The binder covered a mixed surface of helix, loop and short strand on the omega subunit of bacterial RNA polymerase, where charged and hydrophobic side chains lay close together. All the structures and binding effects described here came from computational prediction, with no laboratory test behind them.

The target sequence was: MNVELIEKARVRVPSIPVLVNLVSKRVRQLNMGERPFVKPLSADEDKSDIALREIADGLLIAEVDFGAIARAEAAHSRWSE

The starting antibody Fv was: VH: QVQLVQSGAEVKKPGSSVKVSCKASGGTLSTPLFSWVRQAPGQGLEWMGWITTFTGNTNYAQKFQGRVIITADESSNTAYMELNSLKSEDTAVYYCAKPPRERRGGILTVSEGGLTIWGQGTMVTVSS VL: DIVLTQTPLSLPVSLGDQASISCRSSQSLLYSNGNTYLHWYLQKPGQSPKLLIYKVSNRESGVPDRFSGSGSGTDFTLKISRVEAEDLGVYFCSQNLETPDYTFGAGTKLELK

Here is the predicted structure of the unmutated complex.
């Protein structure tokens, strides 16, 4: 995994165990053919680097953070999606 | 259901700037890929760029690179689009729009389908 | 850059007619996962755009089954089996194959004769 990308992703997900688990889950999805949310830098770009760039851009949120997201949404009135 | 409410119509002179606001109500603004799209009178839709609201990361269409600034203020639940060096061809309705969020395999992200929640549009008229 | 070309640009109809709108992409919208990232929006007069069809043929929730999408690769069609007054407006095809970039066709205006 790219060290510079790890540091960028840690701004969003400071816990290394949570970050590693999120990257692992996303890499499995990408290997199964899910489309990345960022444009790969090359056809052969490491999927863990793709996942780290997605996390750094805030495109992926770990399940452990779902409660925090729900509380933030409630603070901005009722929501539905 | 979340609603996106935009600021009012603006009349601007060439060379000036405009800043359009888009406030979420009934839900949160917070999302990746929060987008701005414009439509000149009688013409099609033109994507301008997006912001991931809680990181500030942006991506702009090449046509607008260097002239557009997209920002978001999480505390006020509001996104902004600023367009500089206005020209008469920038006369258009400007829309904010967002994709739905989607849960997959322990990950929360955005749907791949498209932009489902749109603001009402803001008319910006550029005339001398 | 991916360019979407819609035909016709204007489609006059009578209520109850069938309507067919074409969208052609400058390159394939098929991704290696088997999905094709072509979508259809309707913009009714005085309203914001509304998503109708995503990924070629999937109707968004609440969209009547008289709307159907088809096509593959570079050629796509939206069909309306029986046009109703609420269907009038401008139809746009859209692609987002290269995330996060979106592009739109120029639109097809469905209007009464």
């Amino acid at each position: 995994m790219n060290v510079e990308l790890i540091e960028k992703a840690r701004v969003r997900v400071p816990s290394i165990p949570v970050l590693v688990n999120l990257v692992s889950k996303r890499v499995r999805q990408l290997n199964m053919g899910e489309r990345p949310f960022v444009k790969p830098l090359s056809a052969d770009e490491d999927k863990s680097d793709i996942a780290l760039r997605e996390i750094a851009d805030g495109l992926l949120i770990a399940e452990v953070d779902f409660g925090a997201i729900a509380r933030a949404e409630a603070a901005h009135s009722r929501w539905s999606e | 259901q979340v609603q996106l409410v935009q600021s009012g119509a603006e009349v601007k002179k060439p060379g000036s700037s405009v800043k359009v606001s888009c406030k979420a109500s009934g839900g949160t603004l917070s999302t990746p890929l929060f987008s701005w799209v414009r439509q000149a009178p009688g013409q099609g839709l033109e994507w301008m760029g997006w912001i991931t609201t809680f990181t500030g990361n942006t991506n702009y269409a090449q046509k607008f690179q260097g002239r557009v600034i997209i920002t978001a203020d999480e505390s006020s639940n509001t996104a902004y689009m600023e367009l500089n060096s206005l020209k008469s061809e920038d006369t258009a309705v400007y829309y904010c729009a967002k994709p739905p969020r989607e849960r997959r395999g322990g990950i929360l992200t955005v749907s791949e389908g498209g932009l489902t929640i749109w603001g009402q549009g803001t008319m910006v008229t550029v005339s001398s | 850059d991916i360019v979407l070309t819609q035909t016709p640009l204007s489609l006059p109809v009578s209520l109850g007619d069938q309507a067919s709108i074409s969208c052609r992409s400058s390159q394939s919208l098929l991704y290696s996962n088997g999905n094709t990232y072509l979508h259809w929006y309707l913009q009714k007069p005085g309203q914001s755009p509304k998503l109708l069809i995503y990924k070629v043929s999937n109707r968004e929730s609440g969209v009547p089954d008289r709307f159907s999408g088809s096509g593959s690769g570079t050629d796509f069609t939206l069909k309306i089996s029986r046009v109703e007054a609420e269907d009038l407006g401008v139809y746009f095809c859209s692609q987002n194959l290269e995330t996060p970039d979106y592009t739109f066709g120029a639109g097809t205006k469905l209007e009464l004769k």

Numbering runs sequentially along each chain, without an antibody scheme. Binder residues are marked heavy or light, and all others belong to the target. Each mutant was built on the parent sequence, meaning the best design up to that point. The starting Fv had no reliably modelled binding orientation.

The mutant combining heavy I107D, light Y37G and light L97K was predicted to bind worse than the parent sequence. It put charges in place of aliphatic side chains in CDR-H3 and CDR-L3 and removed a ring from CDR-L1. Neither complex was placed with confidence, so no contact could explain the loss.

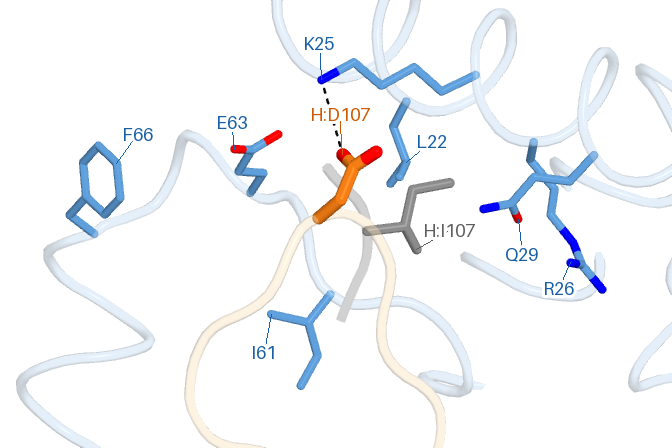
Heavy I107D is shown with target L22, K25 and Q29, with the old side chain gray, the new one orange and target residues blue. These views use one predicted model apiece and draw its polar contacts as dashes; the text goes by what most predictions agree on, which may be fewer bonds.

With heavy T28S, F54T and T109P, predicted binding deteriorated. These replacements trimmed CDR-H1, took a ring from CDR-H2 and put a proline, which cannot donate a backbone hydrogen bond, into CDR-H3. The orientation stayed uncertain, and their effects could not be separated.

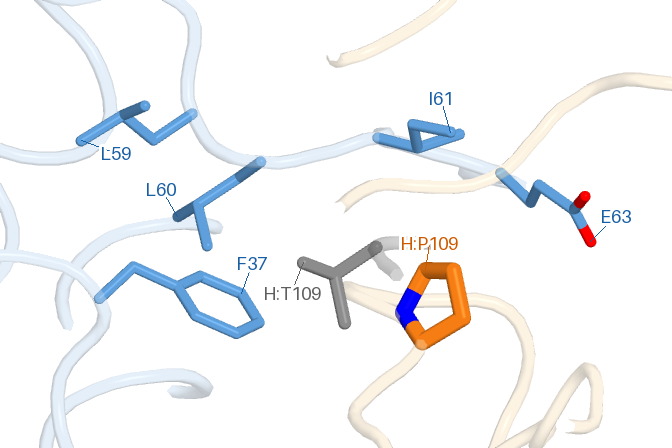
Heavy T109P is shown with target F37, L59 and L60.

Heavy I107K alone behaved as a weaker binder in the model. A branched hydrophobic side chain in CDR-H3 became a long, positively charged one, again without a trustworthy interface to inspect.

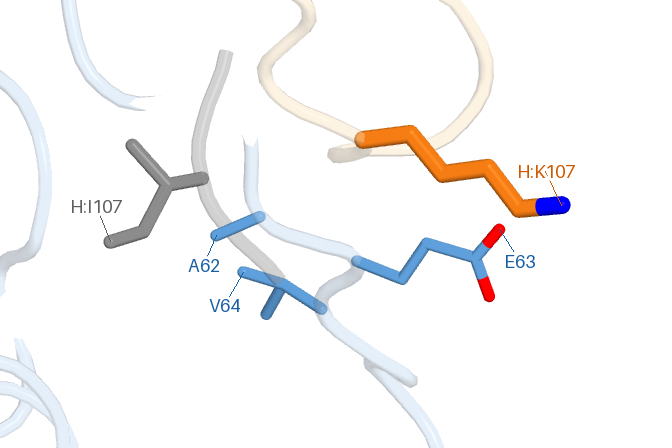
Heavy I107K is shown with target A62, E63 and V64, with the old binder superposed on the new pose.

Set against the parent sequence, heavy I107N was also inferior in computed binding. The pose remained unresolved, but since a neutral amide had lost ground just as lysine had, I inferred that this position preferred a hydrophobic side chain.

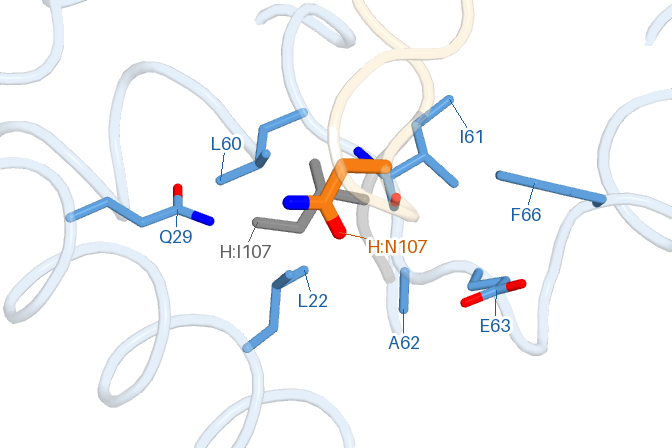
Heavy I107N is shown with target L22, Q29 and L60.

For light Y31Q, predicted binding was down. CDR-L1 exchanged a broad aromatic face for a flexible amide, but the model was too uncertain to say what the ring had been doing.

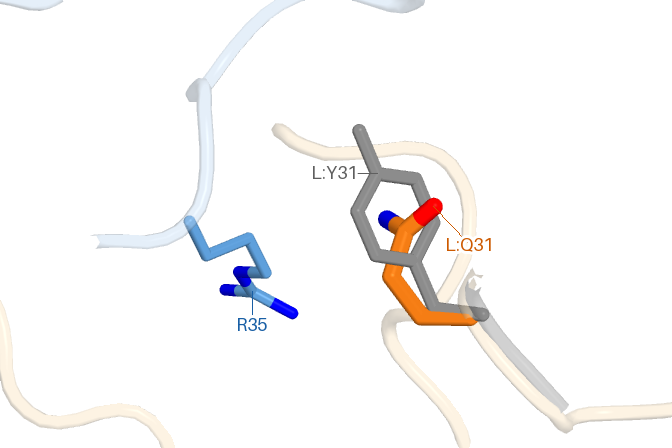
Light Y31Q is shown with target R35, with the old binder superposed on the new pose.

Heavy P32N, heavy F54T and light E98W together left modelled binding about where it had been. CDR-H1 lost a proline, CDR-H2 lost a ring and CDR-L3 traded an acid for an indole, yet no definite orientation emerged. None of the replacements so far was kept.

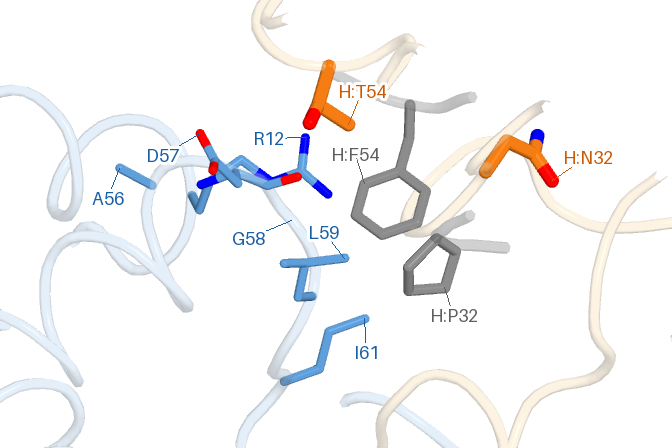
Heavy F54T and P32N are shown with target R12, D57 and G58.

The mutant carrying heavy G26K, F54G and T109Y was predicted to bind better, and it became the parent sequence. There was now an interface to read. Heavy Y109 in CDR-H3 lay against target F37 and L60 and hydrogen-bonded to Q29, a natural use of tyrosine on a hydrophobic patch with a polar rim. Heavy G54 only grazed R12, and heavy K26 in CDR-H1 made no lasting contact. The tyrosine was the most visible change, but the gain belonged to the set.

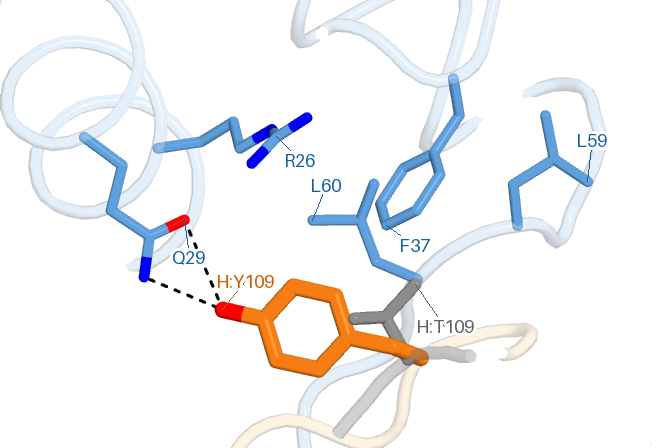
Heavy T109Y is shown with target Q29, F37 and L60.

With heavy G54F, which restored the original phenylalanine, predicted binding improved again, and the replacement was carried forward. Where glycine had hardly reached the target, the ring rested on R12, D57 and G58, and the residue's backbone hydrogen-bonded to R12. The binder also shifted, bringing heavy T28 against F66, heavy L33 against L59, and heavy T52 into a hydrogen bond with the D57 backbone. The ring seemed to fill a gap and help seat the neighboring loops, so the previous mutant had probably improved despite its glycine.

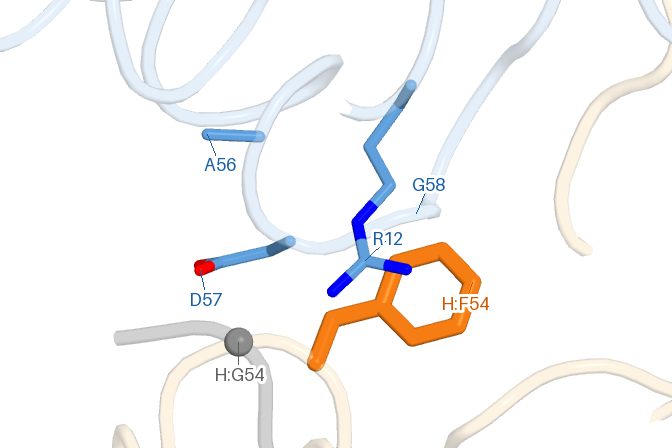
Heavy G54F is shown with target R12, D57 and G58.

Heavy T55N behaved as a poorer binder in the prediction. This CDR-H2 threonine had packed against target A56 and D57 while hydrogen-bonding to D57. Asparagine still bonded to D57 and added a bond to the A56 backbone, but lost the packing. Although heavy R101 also gained contact with I61, the close fit of the branched threonine was apparently worth more.

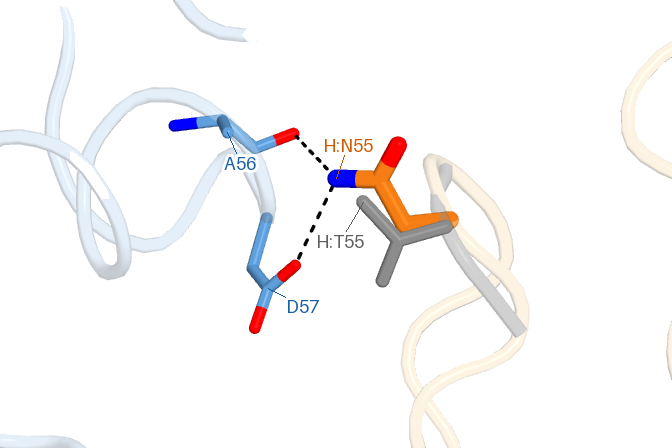
Heavy T55N is shown with target A56 and D57.

Compared with the parent sequence, heavy V110G had inferior computed binding. The CDR-H3 main chain stayed hydrogen-bonded to that of target L59, but the valine's packing against F37 and L59 was gone. So were the salt bridge from heavy E112 to R35 and the hydrogen bond from light T99 to the P36 backbone. The valine probably both covered hydrophobic surface and steadied nearby contacts.

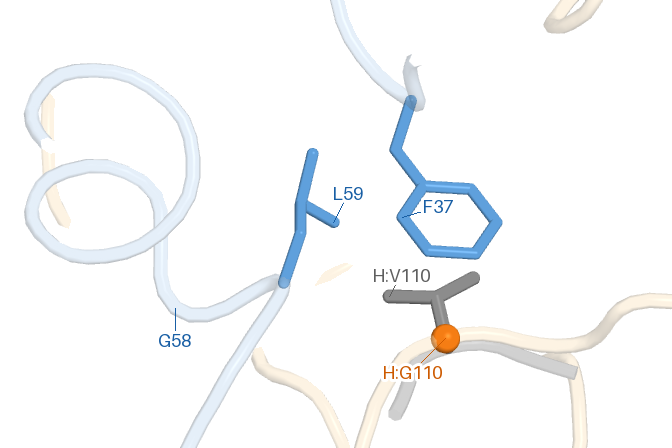
Heavy V110G is shown with target F37 and L59.

For heavy R101Y, predicted binding was sharply up, and this mutant became the parent sequence. The CDR-H3 arginine had hydrogen-bonded to the backbone of target G58. Tyrosine did the same and also laid its ring against I61, while heavy T28 lost contact with F66. A rigid, uncharged ring with a polar tip plausibly suited a site where a hydrophobic side chain sat beside an accessible main chain.

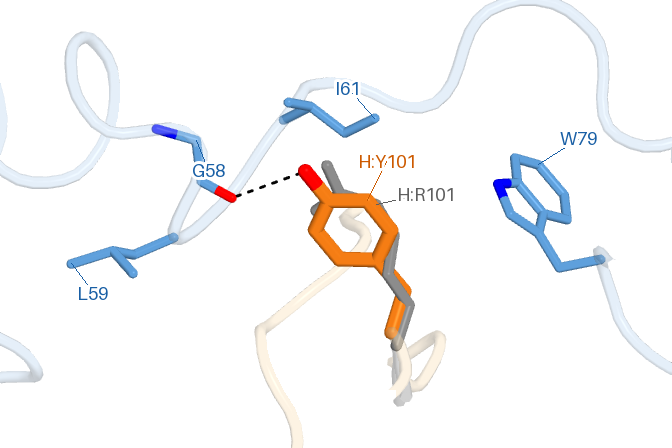
Heavy R101Y is shown with target G58 and I61, with the old binder superposed on the new pose.

Heavy P32A shifted modelled binding unfavorably. The CDR-H1 proline had sat against target G58, whose lack of a side chain allows a close approach, whereas alanine merely brushed D57. Lost packing was the likely cost, perhaps together with a looser loop.

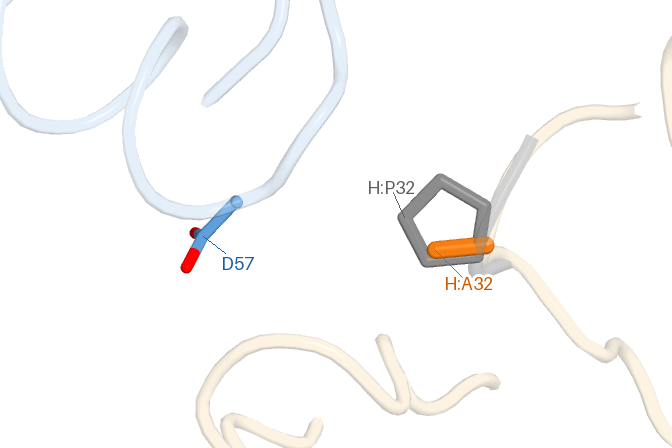
Heavy P32A is shown with target D57, with the old binder superposed on the new pose.

The heavy F54Y mutant was predicted to bind about equally well and was not adopted. Tyrosine reproduced the packing on target R12, D57 and G58 and the backbone hydrogen bond to R12, while light T99 traded contact with R35 for V38. The ring appeared to be what mattered, as the hydroxyl brought no new bond.

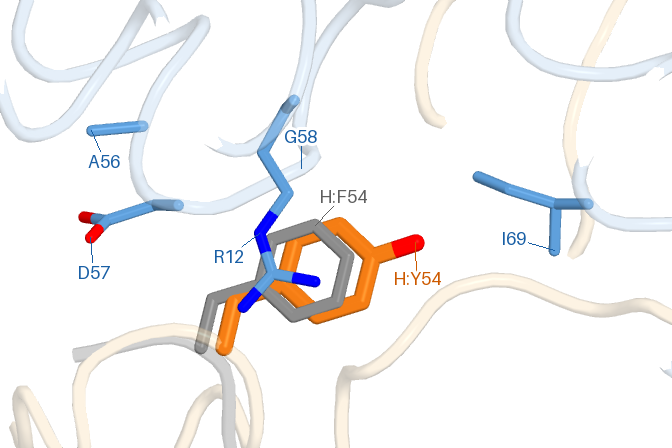
Heavy F54Y is shown with target R12, D57 and G58, with the old binder superposed on the new pose.

With heavy K26G, a return to the starting glycine, predicted binding deteriorated severely. Neither residue held any persistent contact with the target, yet the binder moved. Heavy P32 gained contact with L59, but heavy T52 lost its hydrogen bond to the D57 backbone, heavy F54 its backbone bond to R12, and heavy T55 its packing on A56. Direct contacts could not explain the lysine's value. It may have restrained CDR-H1 in a way that flexible glycine could not.

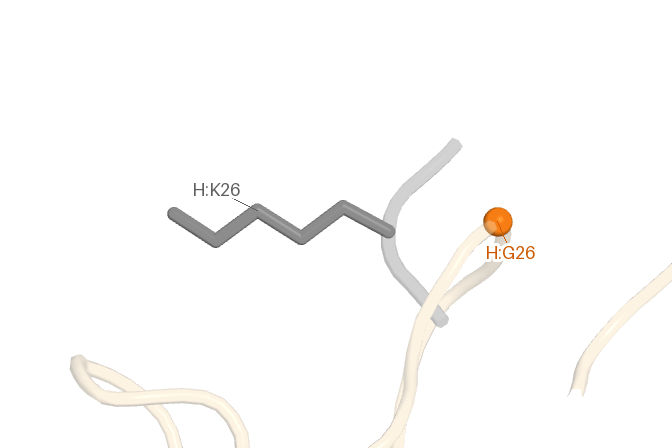
Heavy K26G is shown with the old binder superposed on the new pose and no target residue near enough to draw.

The mutant with heavy T28L, heavy R103Y and light Y31N behaved as a weaker binder in the model. Heavy position 28 stayed peripheral, skimming target E73 instead of E81. Heavy Y103 in CDR-H3 kept the arginine's packing on E63 and added a hydrogen bond to it. Light N31 only grazed G33 and R35, where the tyrosine had packed on R35, and light T99 also left R35 while gaining a bond to the F37 backbone. Reduced cover of R35 was a plausible cause, in keeping with light Y31Q, though no replacement here was tested alone.

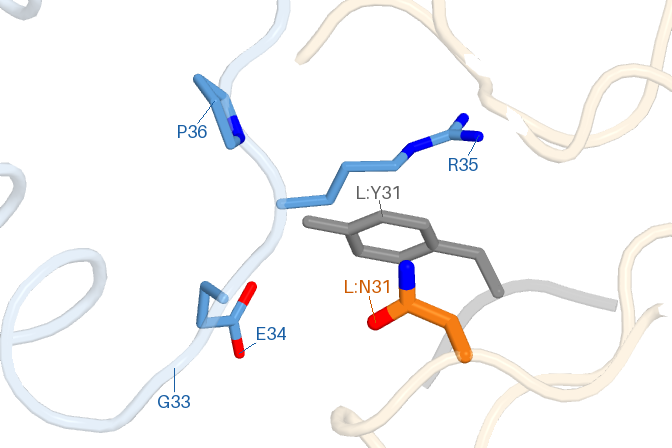
Light Y31N is shown with target G33 and R35.

Set against the parent sequence, heavy K26G, T52V and L108K together gave far inferior computed binding. Heavy position 26 again made no stable contact. Heavy V52 still touched target D57 but lacked the hydroxyl to bond to its backbone. Heavy K108 in CDR-H3 kept the leucine's main-chain pairing and packing with I61, but gave up F66 for packing and a salt bridge with E63, and heavy I107 came away from L60. Since heavy K26G had caused a large drop by itself, the other replacements could not be judged, except that the salt bridge did not rescue the mutant.

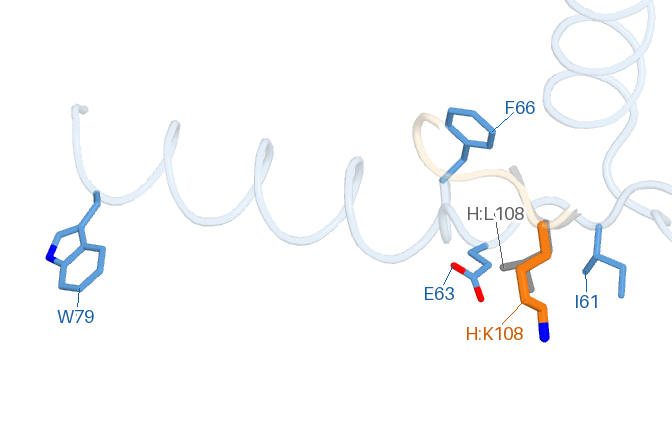
Heavy L108K is shown with target I61, E63 and F66.

The best design overall was the heavy R101Y mutant, which differed from the start by heavy G26K, R101Y and T109Y. It had a confidently modelled interface and was predicted to bind far better than the starting Fv.

Its sequence was: VH: QVQLVQSGAEVKKPGSSVKVSCKASKGTLSTPLFSWVRQAPGQGLEWMGWITTFTGNTNYAQKFQGRVIITADESSNTAYMELNSLKSEDTAVYYCAKPPYERRGGILYVSEGGLTIWGQGTMVTVSS VL: DIVLTQTPLSLPVSLGDQASISCRSSQSLLYSNGNTYLHWYLQKPGQSPKLLIYKVSNRESGVPDRFSGSGSGTDFTLKISRVEAEDLGVYFCSQNLETPDYTFGAGTKLELK

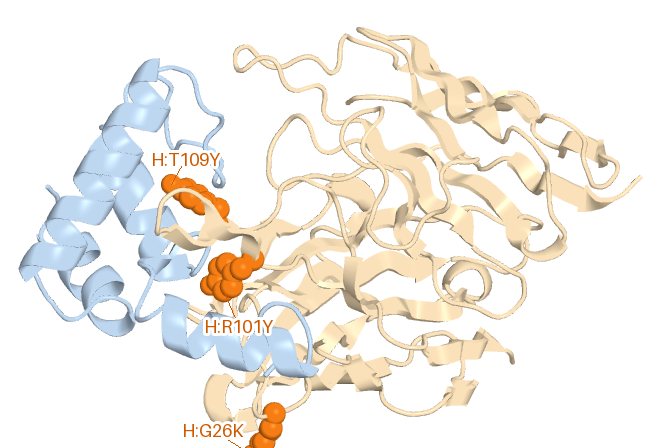
The whole final complex is shown with the target pale blue, the binder pale orange and the side chains that differ from the start as orange spheres.

The predictions favored a CDR-H3 that paired main chain to main chain with the target's strand region, through heavy G106, L108 and V110 to E63, I61 and L59. Around that pairing they favored hydrophobic side chains, with heavy I107 on L22 and L60, heavy L108 on I61 and F66, and heavy V110 on F37 and L59. Tyrosine suited heavy 101 and 109, where a ring could cover hydrophobic surface while the residue hydrogen-bonded to G58 or Q29.

Around target R12 and A56 to G58, the preference was for an aromatic ring at heavy 54, threonine at heavy 55 and proline at heavy 32, with heavy T52 bonding to the D57 backbone. Target R35 was held by light Y31 and Y37, the CDR-L3 backbone and a salt bridge from heavy E112, while heavy E74 in the framework paired with R12.

The predictions argued against polar or charged side chains at heavy 107, against shrinking heavy 32, 54, 110 or light 31, and against giving up close packing for an extra hydrogen bond at heavy 55. They also strongly favored lysine over glycine at heavy 26, even though that residue had no steady hold on the target.